# Binder substitutions at the interface with an actinomycete carrier domain

## The starting design

The starting design was a helical minibinder of 94 residues, set against a carrier domain-containing protein from Actinomycetota (the target sequence may represent one domain of it).

Target: MSNVLTDHTIKTLLVAVGADPAIETTDFDASFEDLDLDSLARAEFAARVREATGVDVEDRLDPTVTPSAVRRMVLDQLSTVDG

Starting design: SEEERRRRAEEMLRLVKARRGKREELKRAIENPSSDQRSAFAVYERLERALEELSEEEVVEELVELFGKAKESDIERLLKALREIIAEFERRAQ

A model of the two together, with the target as the first chain:
């Protein structure tokens, strides 16, 4: 089982790009729009995900995407290139 | 445009350079930050750390790339929020 983008790492990255420090793991099912994270914050989040995982999700982040969905995108991408 | 994004990236770098080493003081100047102010401070912190490892031109290039991924209005809101943070810091320093 992959340890990519733990809940702790996701929270750390969300706060780093401007999210409220009080968010909890149940907020990972809220969209970036609901978290008040605009296009610049989403771009920064994607850059930090690339730094942490090697996976670039930038083209798939729109306002309706959730942090949980980003984790799934990364896991799917890593299993595809696993060879 | 890329020229506009570069001009804004250079402006942001100038603001960060002028206050290099004052990150904690800037943070303390904002007691109840808005979402925009939190985002501006996050980018400010990233740039301050990047200048420890990268040349100014490399930092500008990273900012231009970042700004190219965002809506222009969101970039303008970031710069507005950063100027608000700096203005409050300077007011408190008097």
């Amino acid at each position: 089982m992959s340890n990519v983008l733990t809940d702790h790492t996701i929270k750390t990255l969300l706060v780093a790009v401007g999210a409220d420090p009080a968010i909890e793991t149940t907020d990972f099912d809220a969209s970036f729009e609901d978290l008040d994270l605009d296009s610049l914050a989403r771009a920064e989040f994607a850059a930090r995900v690339r730094e942490a995982t090697g996976v670039d999700v930038e083209d798939r982040l729109d306002p309706t995407v959730t942090p949980s969905a980003v984790r799934r995108m990364v896991l799917d991408q890593l299993s595809t290139v696993d060879g | 445009s890329e020229e506009e994004r570069r001009r804004r990236a250079e402006e942001m770098l100038r603001l960060v350079k002028a206050r290099r080493g004052k990150r904690e003081e800037l943070k303390r100047a904002i007691e109840n930050p808005s979402s925009d102010q939190r985002s501006a401070f996050a980018v400010y912190e990233r740039l301050e750390r990047a200048l420890e490892e990268l040349s100014e031109e490399e930092v500008v290039e990273e900012l231009v790339e970042l700004f190219g991924k965002a809506k222009e209005s969101d970039i303008e809101r970031l710069l507005k929020a950063l100027r608000e943070i700096i203005a409050e810091f300077e007011r408190r320093a008097q």

All structures and effects described here were computed for the binding interface, and none was measured.

The binder's helices 3, 4 and 5 faced the target. Binder L66, F67, A70 and L78 gathered around target L40, while binder K71 and D74 hydrogen-bonded to target S39. On one flank, binder R38 and A42 lay against target V17, G18 and D20. Salt bridges joined binder R46, K69 and R77 to target E44, E58 and D38, respectively.

Each variant was made from, and compared with, the best design so far, called the parent. All changes were in the binder.

## The loop at target S39 and its flanking helices

The first variant carried D74H in helix 5. The aspartate had hydrogen-bonded to target S39, including its backbone, and rested against target D38 despite their like charges. D74H was predicted to weaken binding. The binder took a different pose, with the histidine hydrogen-bonding to target D38 and E44 and touching L40 and A41. These contacts apparently did not make up for the bonds to S39.

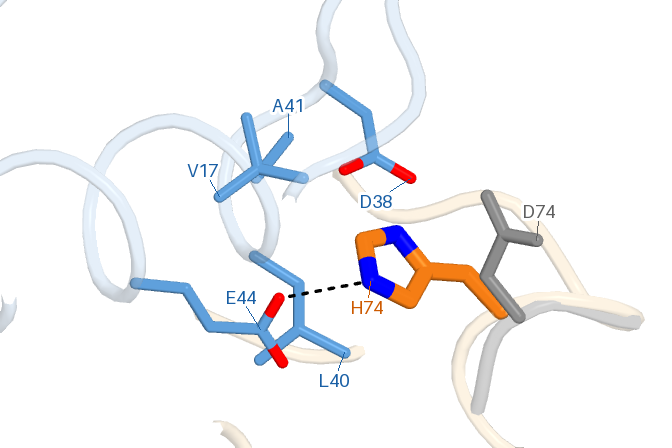
D74H near target D38, L40, A41 and E44, with the old binder laid onto the new pose (old side chain gray, new one orange, target residues blue). In every panel, a dashed line is a polar contact in that particular model; the description keeps to bonds found in a majority of the models.

A70M replaced a loop alanine that lay against target S39 and L40. In the model, it strongly disfavored complex formation. No reliable pose emerged, which suggests that the loop sat too close to the target to admit a long side chain.

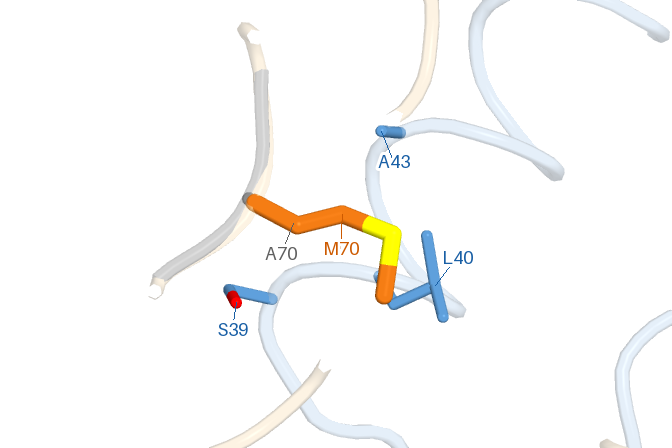
A70M laid onto the parent's pose, beside target S39, L40 and A43.

Next came R38L with L66V. R38, in helix 3, had hydrogen-bonded to the backbone of target G18 and touched D20; L66, in helix 4, had covered target L40, A43 and E44. The pair was predicted to hurt binding badly, and the binder could not be placed with confidence. Leucine cannot make arginine's side-chain hydrogen bond, and valine has less reach than leucine, so either could have contributed.

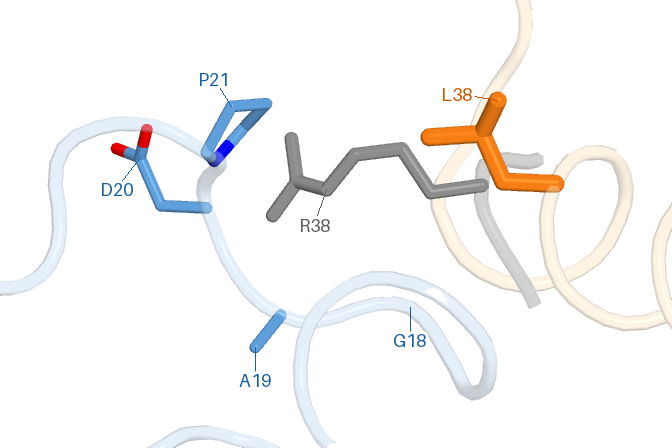
R38L beside target G18, A19, D20 and P21.

K71D reversed the charge of a loop residue whose backbone hydrogen-bonded to target S39. It was predicted to strengthen binding, and this variant became the parent. The aspartate kept the backbone bond and also packed against S39. A short polar side chain may have fitted better there, although the contacts did not establish a role for charge.

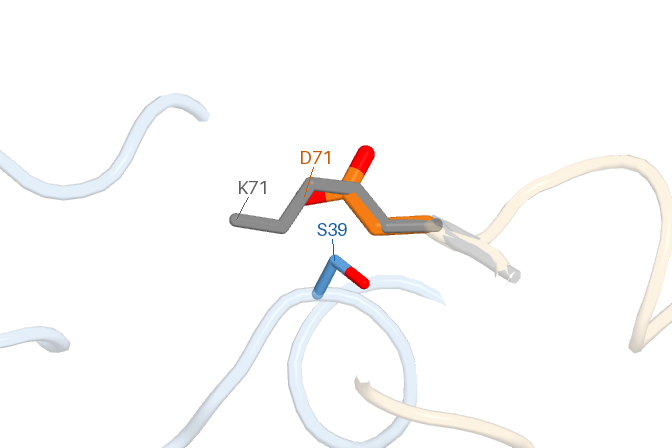
K71D beside target S39.

R46A was combined with F67W. In this parent, R46 of helix 3 formed salt bridges with target E44 and E51 while lying near R48, and F67 of helix 4 touched target L40. The modelled combination strongly disfavored the complex, leaving no dependable pose. Lost salt bridges or crowding by the larger ring could have been responsible.

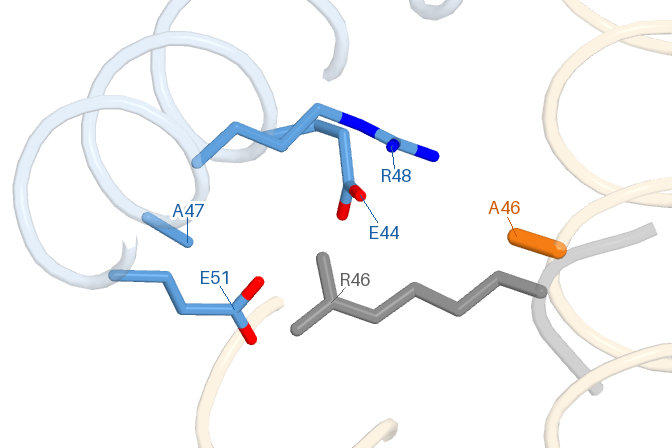
R46A with target E44, A47, R48 and E51.

F67T and D71A shortened side chains that rested on target L40 and S39, respectively. Together they were expected to hurt binding. The threonine made no lasting contact, and the alanine kept only the backbone bond to S39. Reduced packing probably outweighed any relief from binder K69 no longer lying near target R50, but the two changes could not be separated.

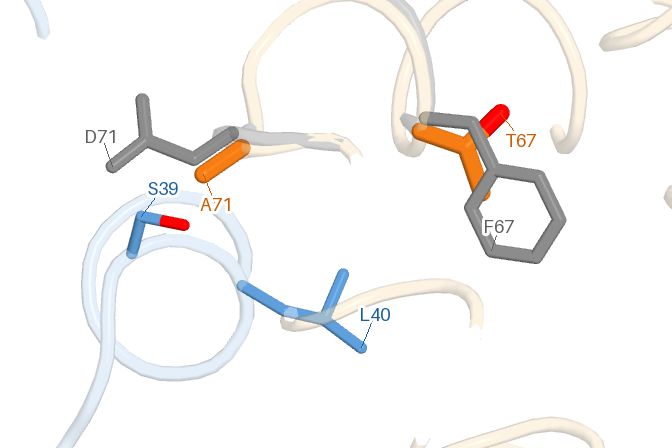
F67T and D71A beside target S39 and L40.

A70N and D74S altered the alanine against target S39 and L40 and the aspartate hydrogen-bonded to S39. Predicted binding was much weaker, with no well-defined pose. Asparagine may have crowded the loop, and serine may have been too short to reproduce the aspartate's bonds.

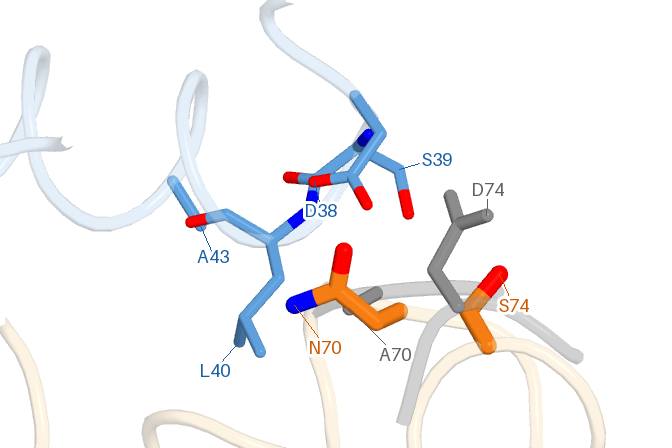
A70N and D74S laid onto the parent's pose, with target D38, S39, L40 and A43.

Another variant paired R38D, at the contact with target G18 and D20, with A70T, at the contact with S39 and L40. By the calculation, this strongly disfavored complex formation, and no credible pose was found. Plausible causes were an acid placed near target D20 and a branched side chain in the tight loop position.

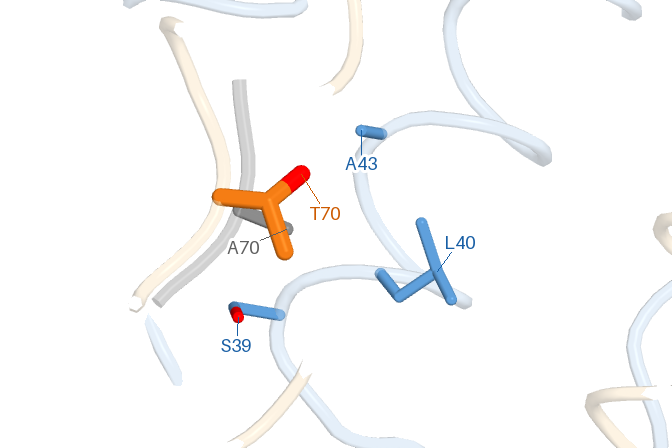
A70T beside target S39, L40 and A43.

## Helix 3 and the central contacts

S39G and R46L both lay in helix 3. The binder's S39 had only grazed target V17 and G18, whereas R46 bridged to target E44 and E51 near R48. The pair was predicted to help binding and was carried forward. The glycine brushed G18, and the leucine made only marginal contact with E44 and R48. The salt bridges were thus dispensable in this setting. Removing a positive charge near R48 may have helped, but neither change was tested alone.

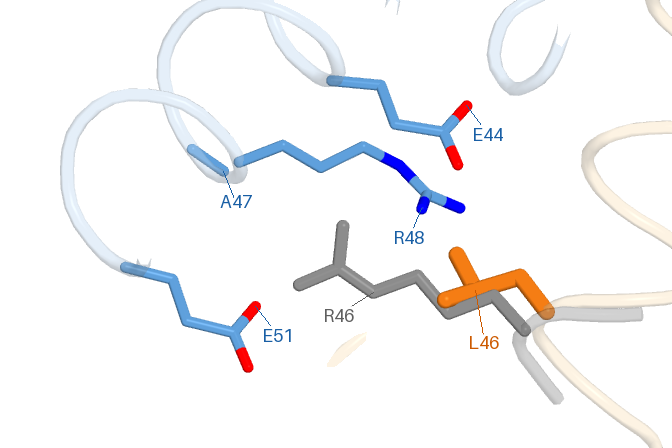
R46L with target E44, A47, R48 and E51.

D74A removed the carboxylate that sat against target D38 and hydrogen-bonded to S39. It was predicted to weaken binding greatly, and the model settled on no reliable pose. As with histidine, the result suggested that the bonds to S39 were worth more than relief from the neighbouring negative charge.

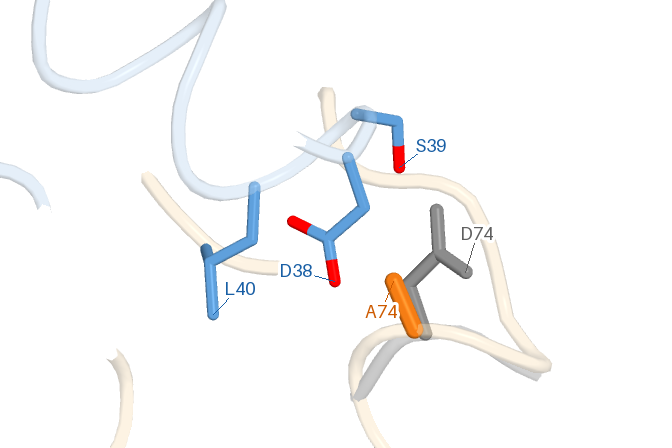
D74A laid onto the parent's pose, with target D38, S39 and L40.

R38L was tried again, now with L66W, altering the contacts with target G18 and D20 and with L40, A43 and E44. The computed result strongly disfavored the complex, whose arrangement remained uncertain. Tryptophan may have been too bulky, but the loss of the arginine could also have accounted for this.

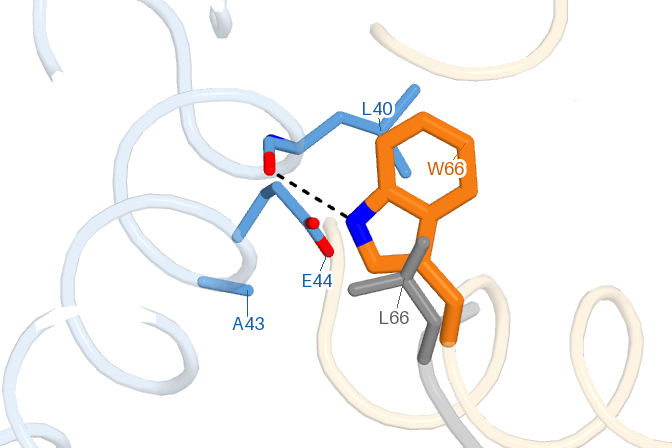
L66W beside target L40, A43 and E44.

R38S then changed only the arginine that lay along target G18 and D20. It was expected to hurt binding severely and gave no trustworthy pose. Serine probably could neither reach the G18 backbone nor cover that loop. Loss of R38 might therefore have been enough to explain the earlier pairs that replaced it.

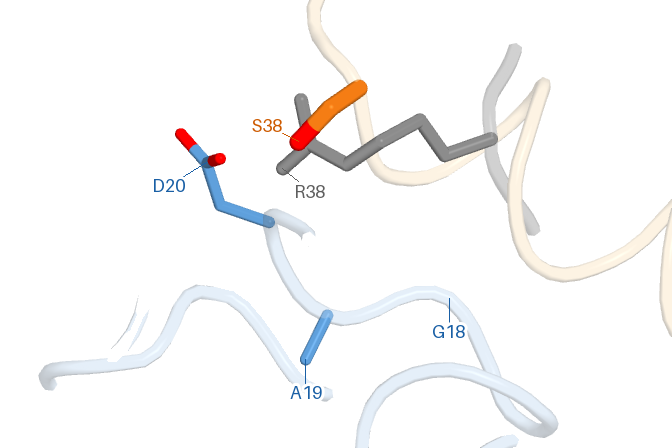
R38S laid onto the parent's pose, with target G18, A19 and D20.

## The rim of the interface and the surface around target L40

E65R changed a helix 4 residue with no persistent target contact, and the accompanying L78A trimmed a helix 5 residue that touched target L40. The pair was predicted to strengthen binding and became the parent. R65 formed a salt bridge with target E58, though near R50, and A78 scarcely reached L40. Elsewhere, binder R49 gained a salt bridge with target E51, binder S35 exchanged packing on target D36 for a hydrogen bond to its backbone, and binder D36 was no longer close to target D38. Better charge pairing was a possible explanation, without either change being isolated.

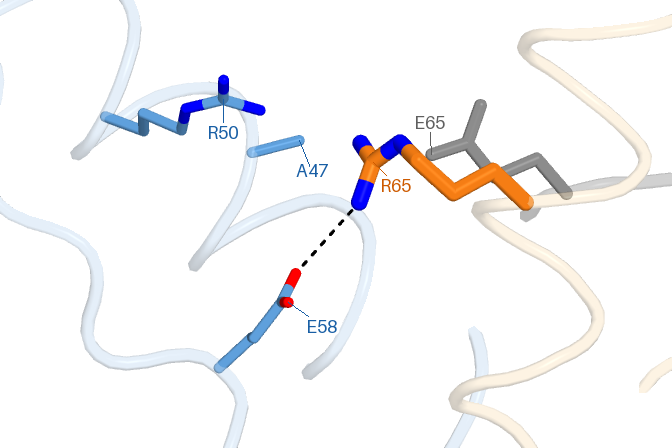
E65R with target A47, R50 and E58.

L46I and D71L replaced a leucine that grazed target E44 and the aspartate that packed and hydrogen-bonded at target S39. In the prediction, they strongly disfavored complex formation, and the pose was unresolved. A larger nonpolar residue may have suited the loop poorly, although an effect of isoleucine on helix 3 could not be excluded.

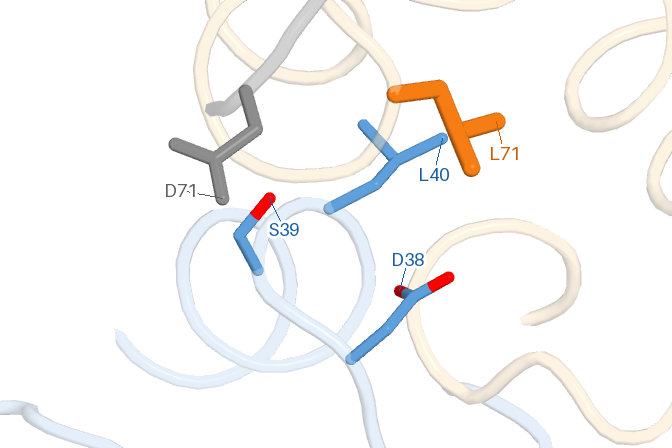
D71L laid onto the parent's pose, with target D38, S39 and L40.

V43I enlarged a helix 3 residue that lightly touched target L40 and E44. It made no clear difference to predicted binding and was not retained. The isoleucine packed on both residues, while binder R65 lost its bridge to target E58 and its proximity to R50. These small shifts may have offset one another.

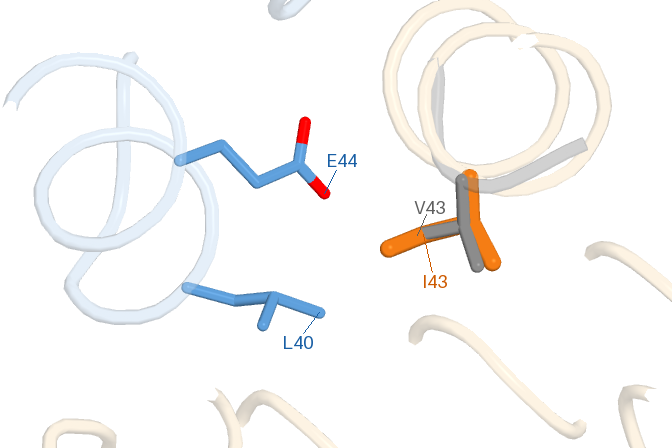
V43I beside target L40 and E44.

R49E was paired with K69R. R49, in helix 3, had bridged to target E51 while lying near R48; K69, in helix 4, had bridged to target E58 and D59. Predicted binding weakened. E49 formed a salt bridge with R48, and R69 kept both of the lysine's partners, so the contacts offered no clear explanation.

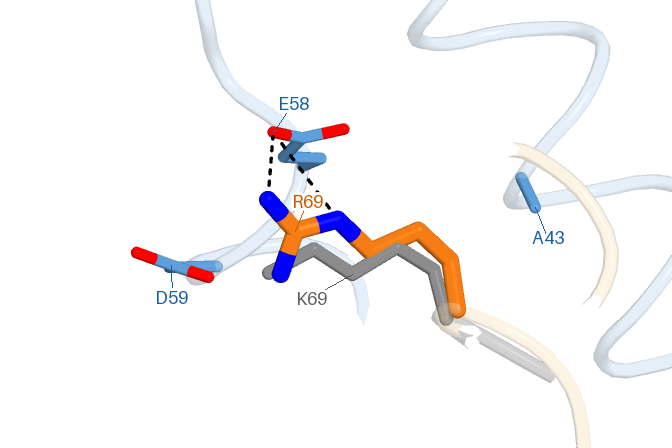
K69R with target A43, E58 and D59.

G39I replaced the helix 3 glycine that brushed target G18, and E62M changed a helix 4 residue with no consistent target contact. The modelled pair favored complex formation and was carried forward. I39 packed on target L40 and A41, while M62 made no steady contact. Binder S35 lost its hydrogen bond to target D36, and binder D36 again approached target D38. The added nonpolar packing was the likeliest source of the gain, though methionine may have contributed indirectly.

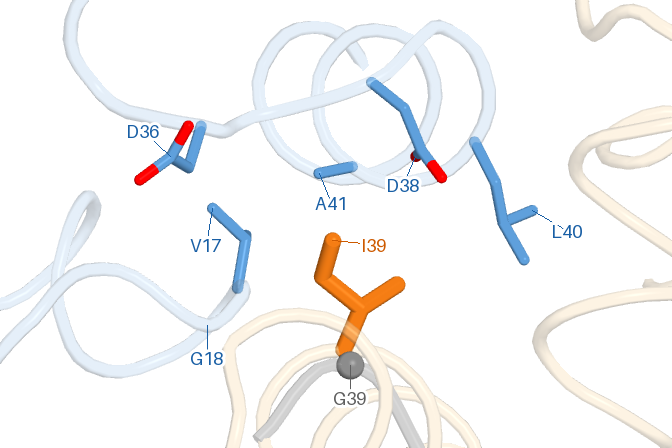
G39I among target V17, G18, D38, L40 and A41.

L66M and A70K altered the leucine over target L40, A43 and E44 and the alanine against S39 and L40. They were predicted to hurt binding greatly, with no confident placement of the binder. Crowding by lysine would fit the other results at position 70, but the methionine's part remained unknown.

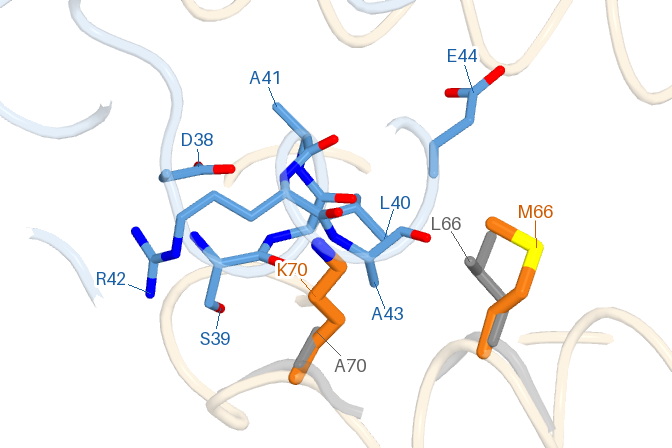
L66M and A70K laid onto the parent's pose, with target S39, L40, A43 and E44.

## The resulting complex

The best design was the variant that introduced G39I and E62M. Relative to the start it carried S39I, R46L, E62M, E65R, K71D and L78A. Its predicted binding was far better, and its interface was modelled with confidence.

Final design: SEEERRRRAEEMLRLVKARRGKREELKRAIENPSSDQRIAFAVYELLERALEELSEEEVVEMLVRLFGKADESDIERALKALREIIAEFERRAQ

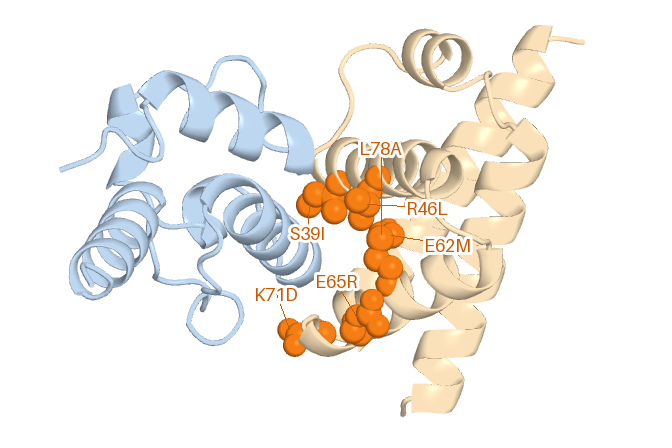
The whole final complex, with the target pale blue, the binder pale orange and side chains that differ from the start as orange spheres.

## What the target wants from a binder

The predictions favored a nonpolar surface around target L40, supplied by binder I39, V43, L66, F67 and A70, with A42 against target V17. Position 70 appeared to need a small side chain, since every larger one accompanied a large loss, although only methionine was tested alone. Leucine at 66 and phenylalanine at 67 were the safest choices, on evidence from paired changes only.

Polar anchors flanked this surface. The models favored aspartate at binder position 74 for hydrogen bonding to target S39, aspartate at 71 for packing against the same serine, and arginine at 38 for reaching the backbone of target G18. Binder K69 bridged to target E58 and D59, and binder R77, which was never varied, to target D38.

Salt bridges at the rim were a poor guide: those of binder R46 were dispensable, and that of R65 was absent from the final model. The predictions argued most clearly against enlarging A70, shortening R38, or replacing D74 to relieve its apparent charge conflict with target D38.